# Designing a minibinder against a bacterial NAD(P)H-dependent oxidoreductase

A methionine at the very start of the target chain marks one end of the site on this bacterial NAD(P)H-dependent oxidoreductase. Beyond it lie largely hydrophobic strands and an arginine-bearing helix. The 68-residue starting binder pairs its only strand with the target's strands and lays its first helix alongside. All structures and binding effects here are computed predictions, with no experimental measurement behind them.

Target sequence: MQVELRDLYDLNFDPVLRPAEFYYVKDGQGPVPDYLQQEQRLIAQAQILIFAYPNWHDAPVSIVKGYMEKVFAYGFAYRRGPQGLEGLLTGKQLYTIMNCGYLGGGQGYLHDGLGHNDALWDQYMQAFKTFDEDTAHFWGMHNAGRFMNDQSPRNFAPDYASQLNRLRATLRQHLQRDLLS

Starting binder: DDDDEEGEERRRGRRIMIAYLLDLLSVANGEDVDDDEDDEEAYKRYKKRKTPDPKSRVVFIAANARSE

Folding the sequences together gives this model.
Amino acid sequence: MQVELRDLYDLNFDPVLRPAEFYYVKDGQGPVPDYLQQEQRLIAQAQILIFAYPNWHDAPVSIVKGYMEKVFAYGFAYRRGPQGLEGLLTGKQLYTIMNCGYLGGGQGYLHDGLGHNDALWDQYMQAFKTFDEDTAHFWGMHNAGRFMNDQSPRNFAPDYASQLNRLRATLRQHLQRDLLS
Amino acid sequence: DDDDEEGEERRRGRRIMIAYLLDLLSVANGEDVDDDEDDEEAYKRYKKRKTPDPKSRVVFIAANARSE
Repeated sequence: MQVELRDLYDLNFDPVLRPAEFYYVKDGQGPVPDYLQQEQRLIAQAQILIFAYPNWHDAPVSIVKGYMEKVFAYGFAYRRGPQGLEGLLTGKQLYTIMNCGYLGGGQGYLHDGLGHNDALWDQYMQAFKTFDEDTAHFWGMHNAGRFMNDQSPRNFAPDYASQLNRLRATLRQHLQRDLLS
Repeated sequence: DDDDEEGEERRRGRRIMIAYLLDLLSVANGEDVDDDEDDEEAYKRYKKRKTPDPKSRVVFIAANARSE
């Protein structure tokens, strides 16, 4: 298995979908810019897409959302069909690694000052399906699953390495179960 | 070079992102990740490797994985 890393901040990926781009992104009109074609070629050759991002303001961080909007364009990721929109990325799997703050979903620490609890968190987990489960369906992909992390070690924690190793062991278990089983 | 004691560095997000990538490679290819190994050096070695005739390809789209 070969992994192509697309580190969006290191690539200086421009997340802003501008009005001049609407014609090719939404309608499939005109040429796709070269830097977007490069991403599309990598995705076209892949069997598995993995998104890894911080969940900020209850959604993917803007650079990831911009990547979704600009790369997964009309004629590449979806098209109009006789029964509505059809996904074009059939036979591919989507997996999502979501980093959150302390959410209290059984393992977190909730001191957000808002009175959140596990029952409220369960409602948020349903809403987050719009970013992986519904997105996979829209693009014609199979949703393989999600790893939710709310236990990232602080930069200067005295046991940083031990905390990170436990997180990594848990991630490896989820990847084996959900993606590579 | 910059000191991590500043507490404001994006290096936390980069370190976690690299860790996720290395864990994916471990599971996908059976490559063990040594707890004592420098993750940045392991990543540099991976970037130099060529997988002749891969059975499958993964695109890993990543942003700073630091949590709030």

Each mutant is made from, and compared with, the parent, meaning the best design so far. Edited residues always belong to the binder.

Mutant 1. L24->N/R57->K/F60->M alters the first helix, a loop and the strand. L24 rests on target V3 and I50, R57 hydrogen-bonds to target Q2, and F60 covers target L5, I50 and A52. Computed binding goes down sharply, and no reliable complex emerges. Loss of hydrophobic packing around target I50 is a plausible cause.

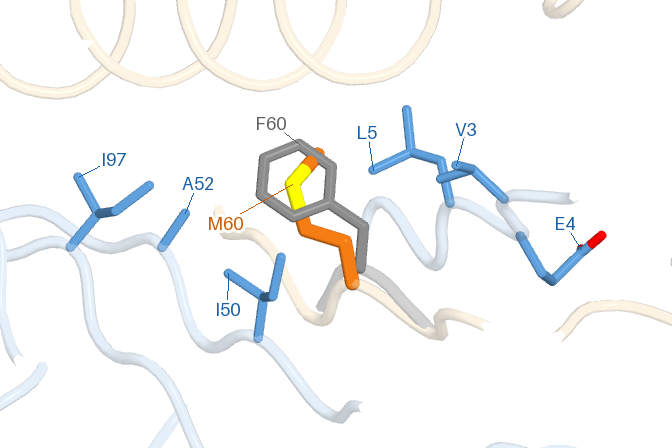
F60->M near target L5, I50 and A52, with the old side chain gray, the new one orange and target residues blue. In every panel, a dashed line is a polar contact in that particular model; the text goes by what most predictions agree on, which may be fewer bonds.

Mutant 2. In A19->D/N29->L, the first helix gives up an alanine lying against target R168 and an asparagine bonded to the backbone of target M1. This is a far poorer predicted binder, with no dependable placement. Aspartate may fit badly despite the nearby positive charge, and leucine cannot form a side-chain hydrogen bond.

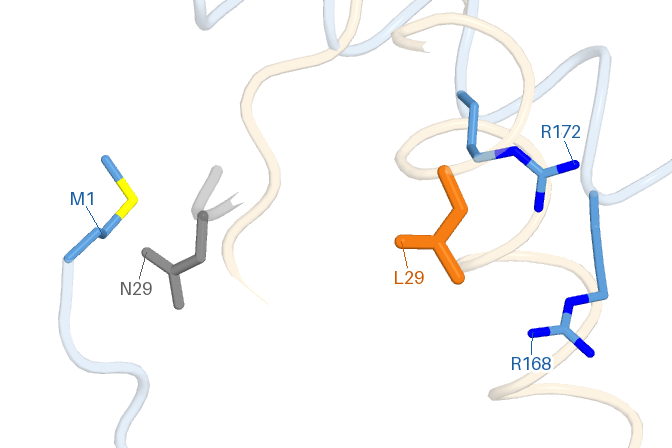
N29->L, shown with target M1, R168 and R172.

Mutant 3. V59->Q/N64->I replaces a strand valine nestled among target L42, I43, A46 and L49, and a loop asparagine that grazes target Y9, P54 and W56. The pair is expected to reduce affinity. The binding geometry is uncertain, but polar glutamine probably suits the valine's greasy surroundings poorly.

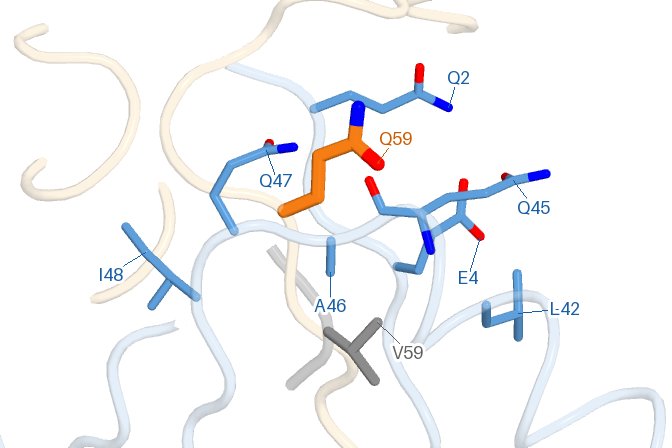
V59->Q beside target L42, Q45 and A46.

Mutant 4. L25->N/D35->V/Y46->S changes neighbours of target V3: L25 touches it, and Y46 in the second helix hydrogen-bonds to its backbone. Loop residue D35 has no lasting target contact. The modelled interaction gets weaker and the binder's position becomes unclear, perhaps because small polar side chains leave V3 uncovered.

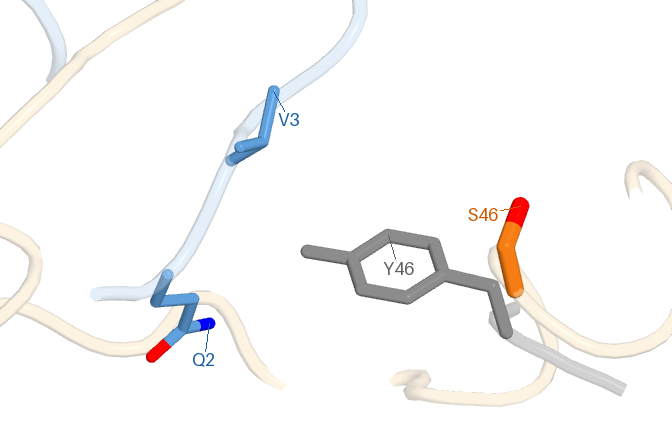
Y46->S next to target Q2 and V3.

Mutant 5. R12->H/L21->H/F60->N edits the strand phenylalanine along with the first helix, where R12 bonds to the backbone of target S152 and P153, and L21 skims target V3 and L5. The combination is predicted to be severely damaging. No trustworthy arrangement results, though removing the ring from target L5, I50 and A52 is a likely contributor.

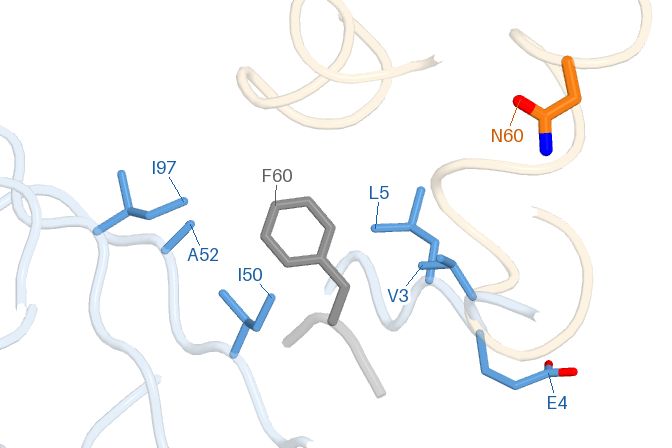
F60->N among target L5, I50 and A52.

Mutant 6. L21->A/Y46->F/P54->T shortens the lightly engaged L21, removes the hydroxyl that bonds to target V3, and replaces a loop proline resting on target Q2. Computed binding goes down. F46 lies against target V3 and L5, but A21 has no stable contact and T54 only brushes target L42 and Q45. The new packing may not repay what is lost.

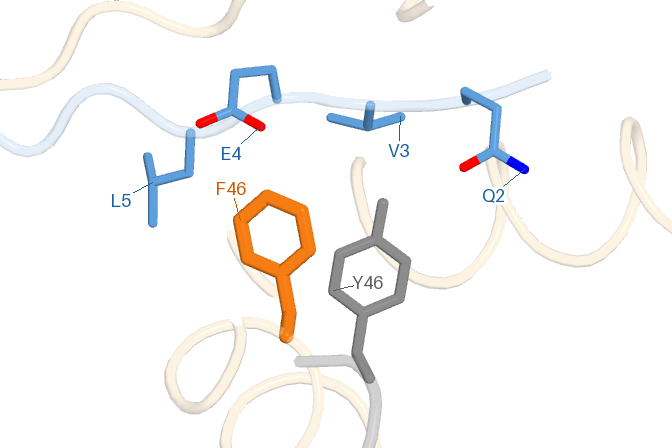
Y46->F alongside target V3 and L5.

Mutant 7. E9->Q/R14->H/L21->I falls within the first helix. E9 just reaches target N155, L21 lightly meets target V3 and L5, and R14 has no regular target partner. The modelled interaction gets much weaker, with no settled binding mode. Such sparse contacts do not explain the loss.

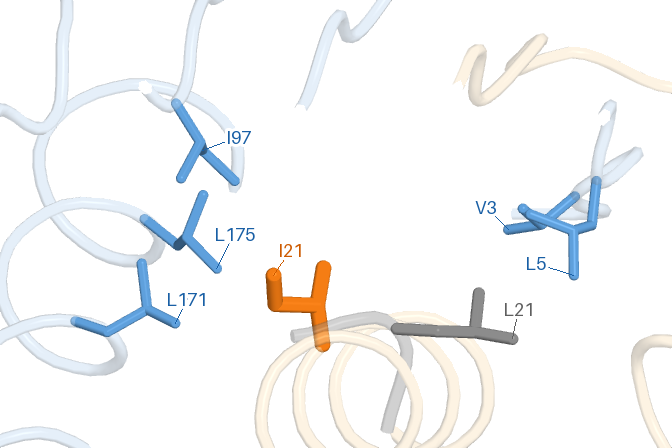
L21->I with target V3, L5 and I97.

Mutant 8. D23->S/F60->Q removes a helix aspartate salt-bridged to target R168 and R172, together with the ring over target L5, I50 and A52. The result is a poorer predicted binder. S23 touches only target L171, while Q60 keeps the strand pairing but loses target A52. Lost charge pairing and reduced hydrophobic cover could both matter.

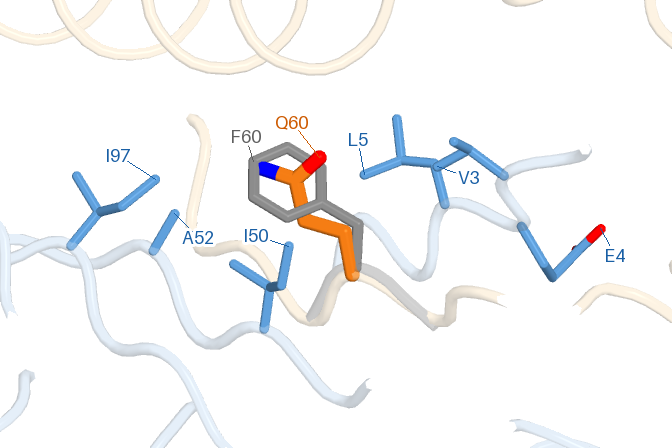
F60->Q facing target L5, I50 and A52.

Mutant 9. L21->F/S26->D changes helix residues at the fringe of the interface, L21 near target V3 and L5, and S26 near target R172. The edits are predicted to be tolerated, leaving binding about level, and are not kept. F21 now presses on V3 and L5, and D26 forms a salt bridge with R172. Losses between the binder's loop and target Q2 and Q45 may offset these gains.

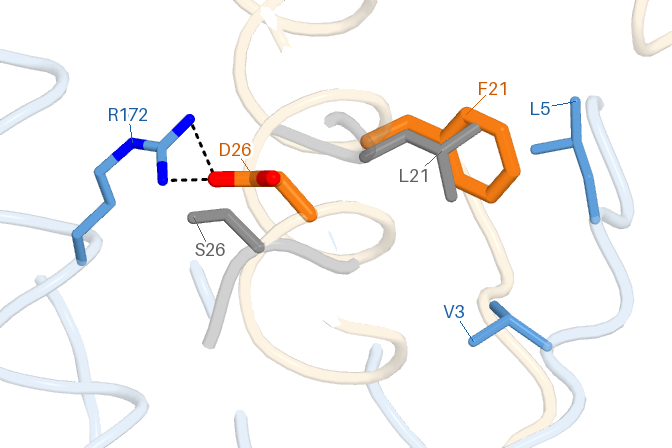
L21->F/S26->D with target V3, L5 and R172.

Mutant 10. L25->M/N29->I/V58->W surrounds the target's N-terminus. L25 contacts target V3, N29 bonds to target M1, and strand residue V58 sits among target M1, V3, I48 and I50. This set is expected to reduce affinity. W58 additionally reaches target L179 and L180, but M25 and I29 largely disengage, so the bulky ring may crowd the helix.

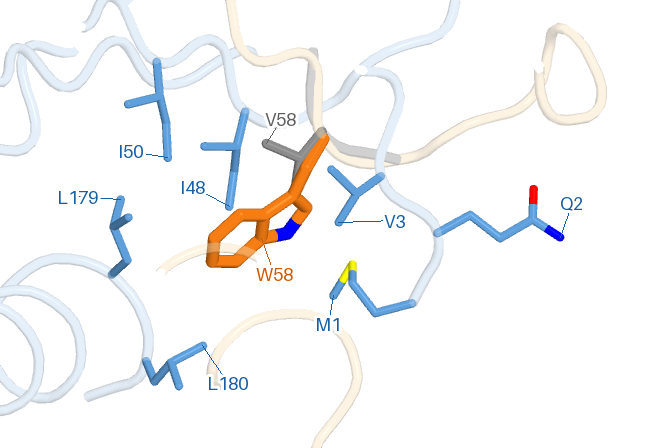
V58->W amid target M1, I48, L179 and L180.

Mutant 11. R14->H/M17->Q exchanges a helix arginine without a steady target partner and a methionine lying on target D7. Computed binding goes down steeply, and the binder cannot be placed reliably. R14->H also appears in mutant 7, so it might disturb the helix itself, but it is never tested alone.

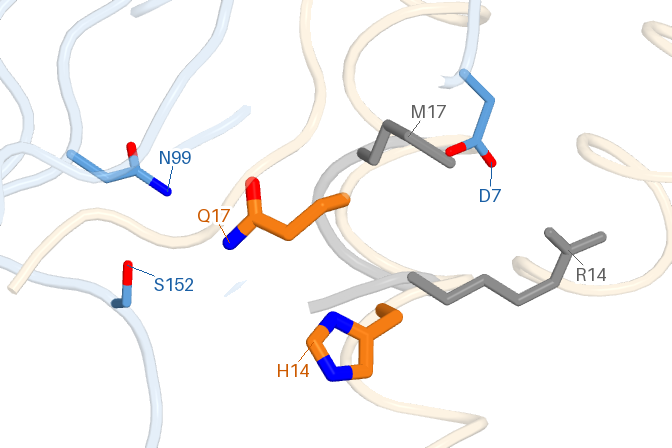
R14->H/M17->Q near target D7, N99 and S152.

Mutant 12. A28->G/V58->P replaces a helix alanine touching target M1 and a strand valine whose backbone pairs with target Q2 and E4. The change is predicted to be damaging and leaves the complex ill-defined. Backbone effects are likely: proline lacks the amide hydrogen used in strand pairing, and glycine tends to loosen helices.

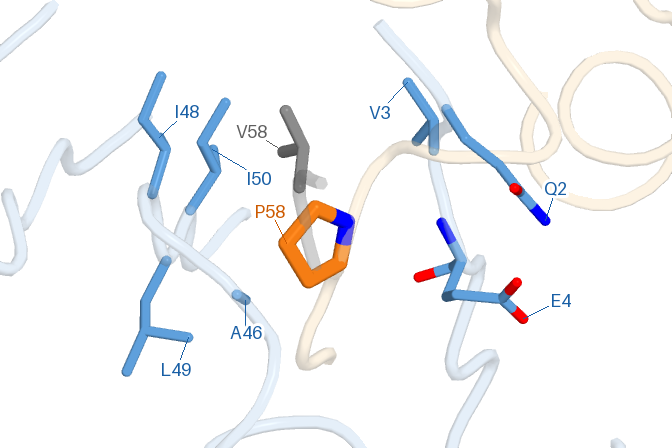
V58->P beside target Q2, V3 and E4.

Mutant 13. D4->E/A28->V/V59->F enlarges D4, which grazes target F156, A28 on target M1, and V59 against target L42, I43, A46 and L49. The modelled interaction gets weaker. E4 of the binder makes no stable contact, and V28 still meets only M1. F59 adds target E4 and R6, but binder S56 and R57 lose backbone hydrogen bonds, suggesting that the ring displaces the adjoining loop.

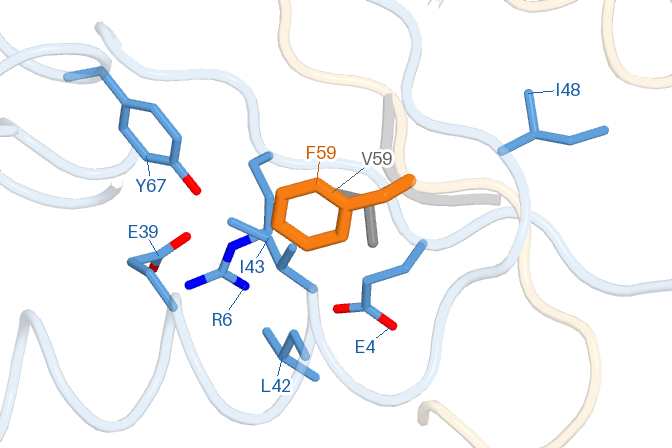
V59->F among target E4, R6, L42 and I43.

Mutant 14. A28->F/A62->V enlarges the helix alanine on target M1 and a strand alanine whose backbone pairs with target R6 and L8. Together they are expected to enhance affinity, and this mutant becomes the parent. F28 spreads across target M1, V3, I48, I50, L179 and L180, while V62 keeps its pairing and adds packing against target D7 and A52. Either or both may fill space that alanine leaves empty.

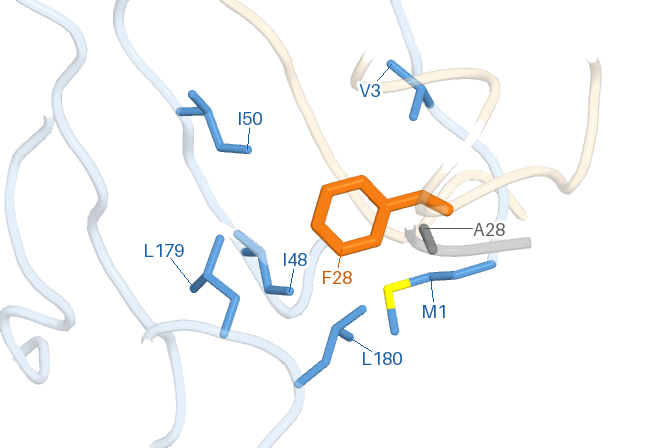
A28->F with target M1, V3, I48, I50, L179 and L180.

Mutant 15. R12->N/G13->L/D23->E lies along the first helix. In this parent R12 rests on target S152, P153 and the like-charged R154, G13 has no steady contact, and D23 pairs with target R168 and R172. Computed binding goes up, and the edits carry forward. N12 hydrogen-bonds to target Y160 and the P153 backbone, L13 meets target P54 and W56, and E23 keeps the salt bridges. Less repulsion and added packing may share the credit.

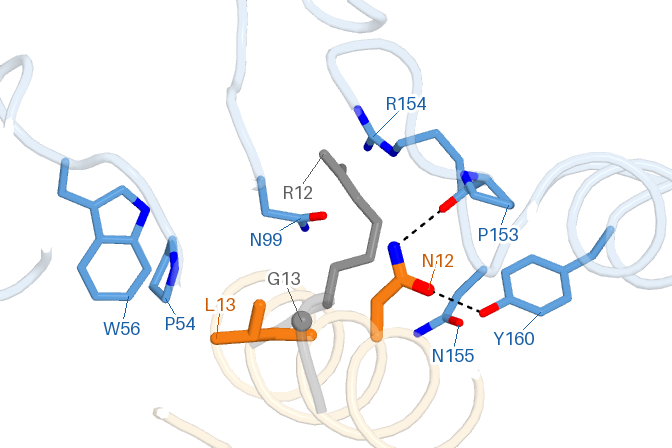
R12->N/G13->L near target P54, W56, P153, R154 and Y160.

Mutant 16. F28->Q/I61->N puts amides in place of the recently added ring and a strand isoleucine that contacts target R6, L8, F51 and Y67. It is a much poorer predicted binder. Q28 retains only target M1 and L180, while N61 keeps its backbone pairing and most neighbours. Burying polar groups in these hydrophobic patches is probably costly.

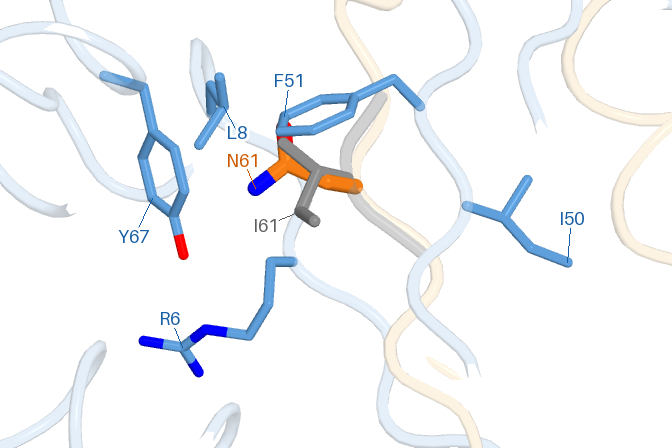
I61->N against target L8, F51 and Y67.

Mutant 17. S56->P/N64->I edits the loops flanking the strand, where S56 now only skims target M1, Q2 and Q47, and N64 brushes target D7 and Y9. The pair is predicted to be advantageous and is kept. P56 settles against target E4 and L42, I64 touches target D7 and bonds to it through the backbone, and binder K50 gains a salt bridge with target E4. Proline may stiffen the loop in a useful shape. N64->I also occurs in mutant 3, which points to V59->Q as the likelier problem there, although the parents differ.

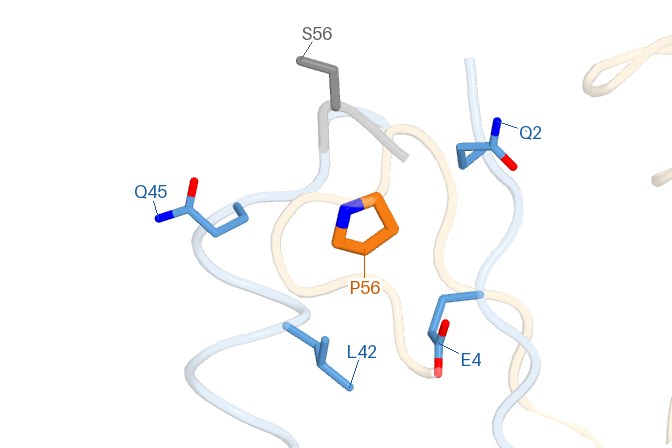
S56->P with target Q2, E4, L42 and Q45.

Mutant 17 is the best design overall and a far better predicted binder than the start. It carries R12->N/G13->L/D23->E/A28->F/S56->P/A62->V/N64->I.

Final binder: DDDDEEGEERRNLRRIMIAYLLELLSVFNGEDVDDDEDDEEAYKRYKKRKTPDPKPRVVFIVAIARSE

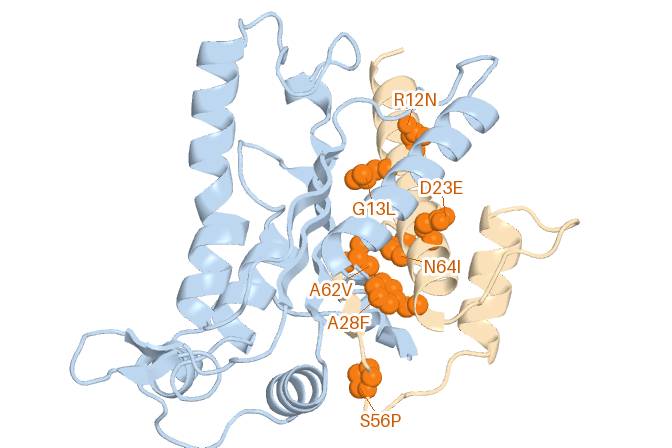
The final complex, with the target pale blue, the binder pale orange and side chains that differ from the start as orange spheres.

The predictions favor a binder whose strand, residues 58 to 62, pairs with target strands on both sides and carries hydrophobic side chains: compact valines at 58, 59 and 62, phenylalanine at 60 and isoleucine at 61. On the first helix they favor an aromatic ring at 28, leucines at 13, 24 and 25, a neutral hydrogen-bonding residue at 12, and an acid at 23 facing target R168 and R172. Binder Y20, never edited, hydrogen-bonds to target N99 and N149. Proline at 56 and isoleucine at 64 suit the flanking loops.

Because every mutant combines edits, these preferences are inferences. The predictions argue against polar residues at binder positions 24, 28 and 59 to 61, proline within the strand, large rings at 58 or 59, and possibly histidine at 14. Extra bulk appears to help where a small residue faces unfilled hydrophobic surface and the strand pairing stays intact.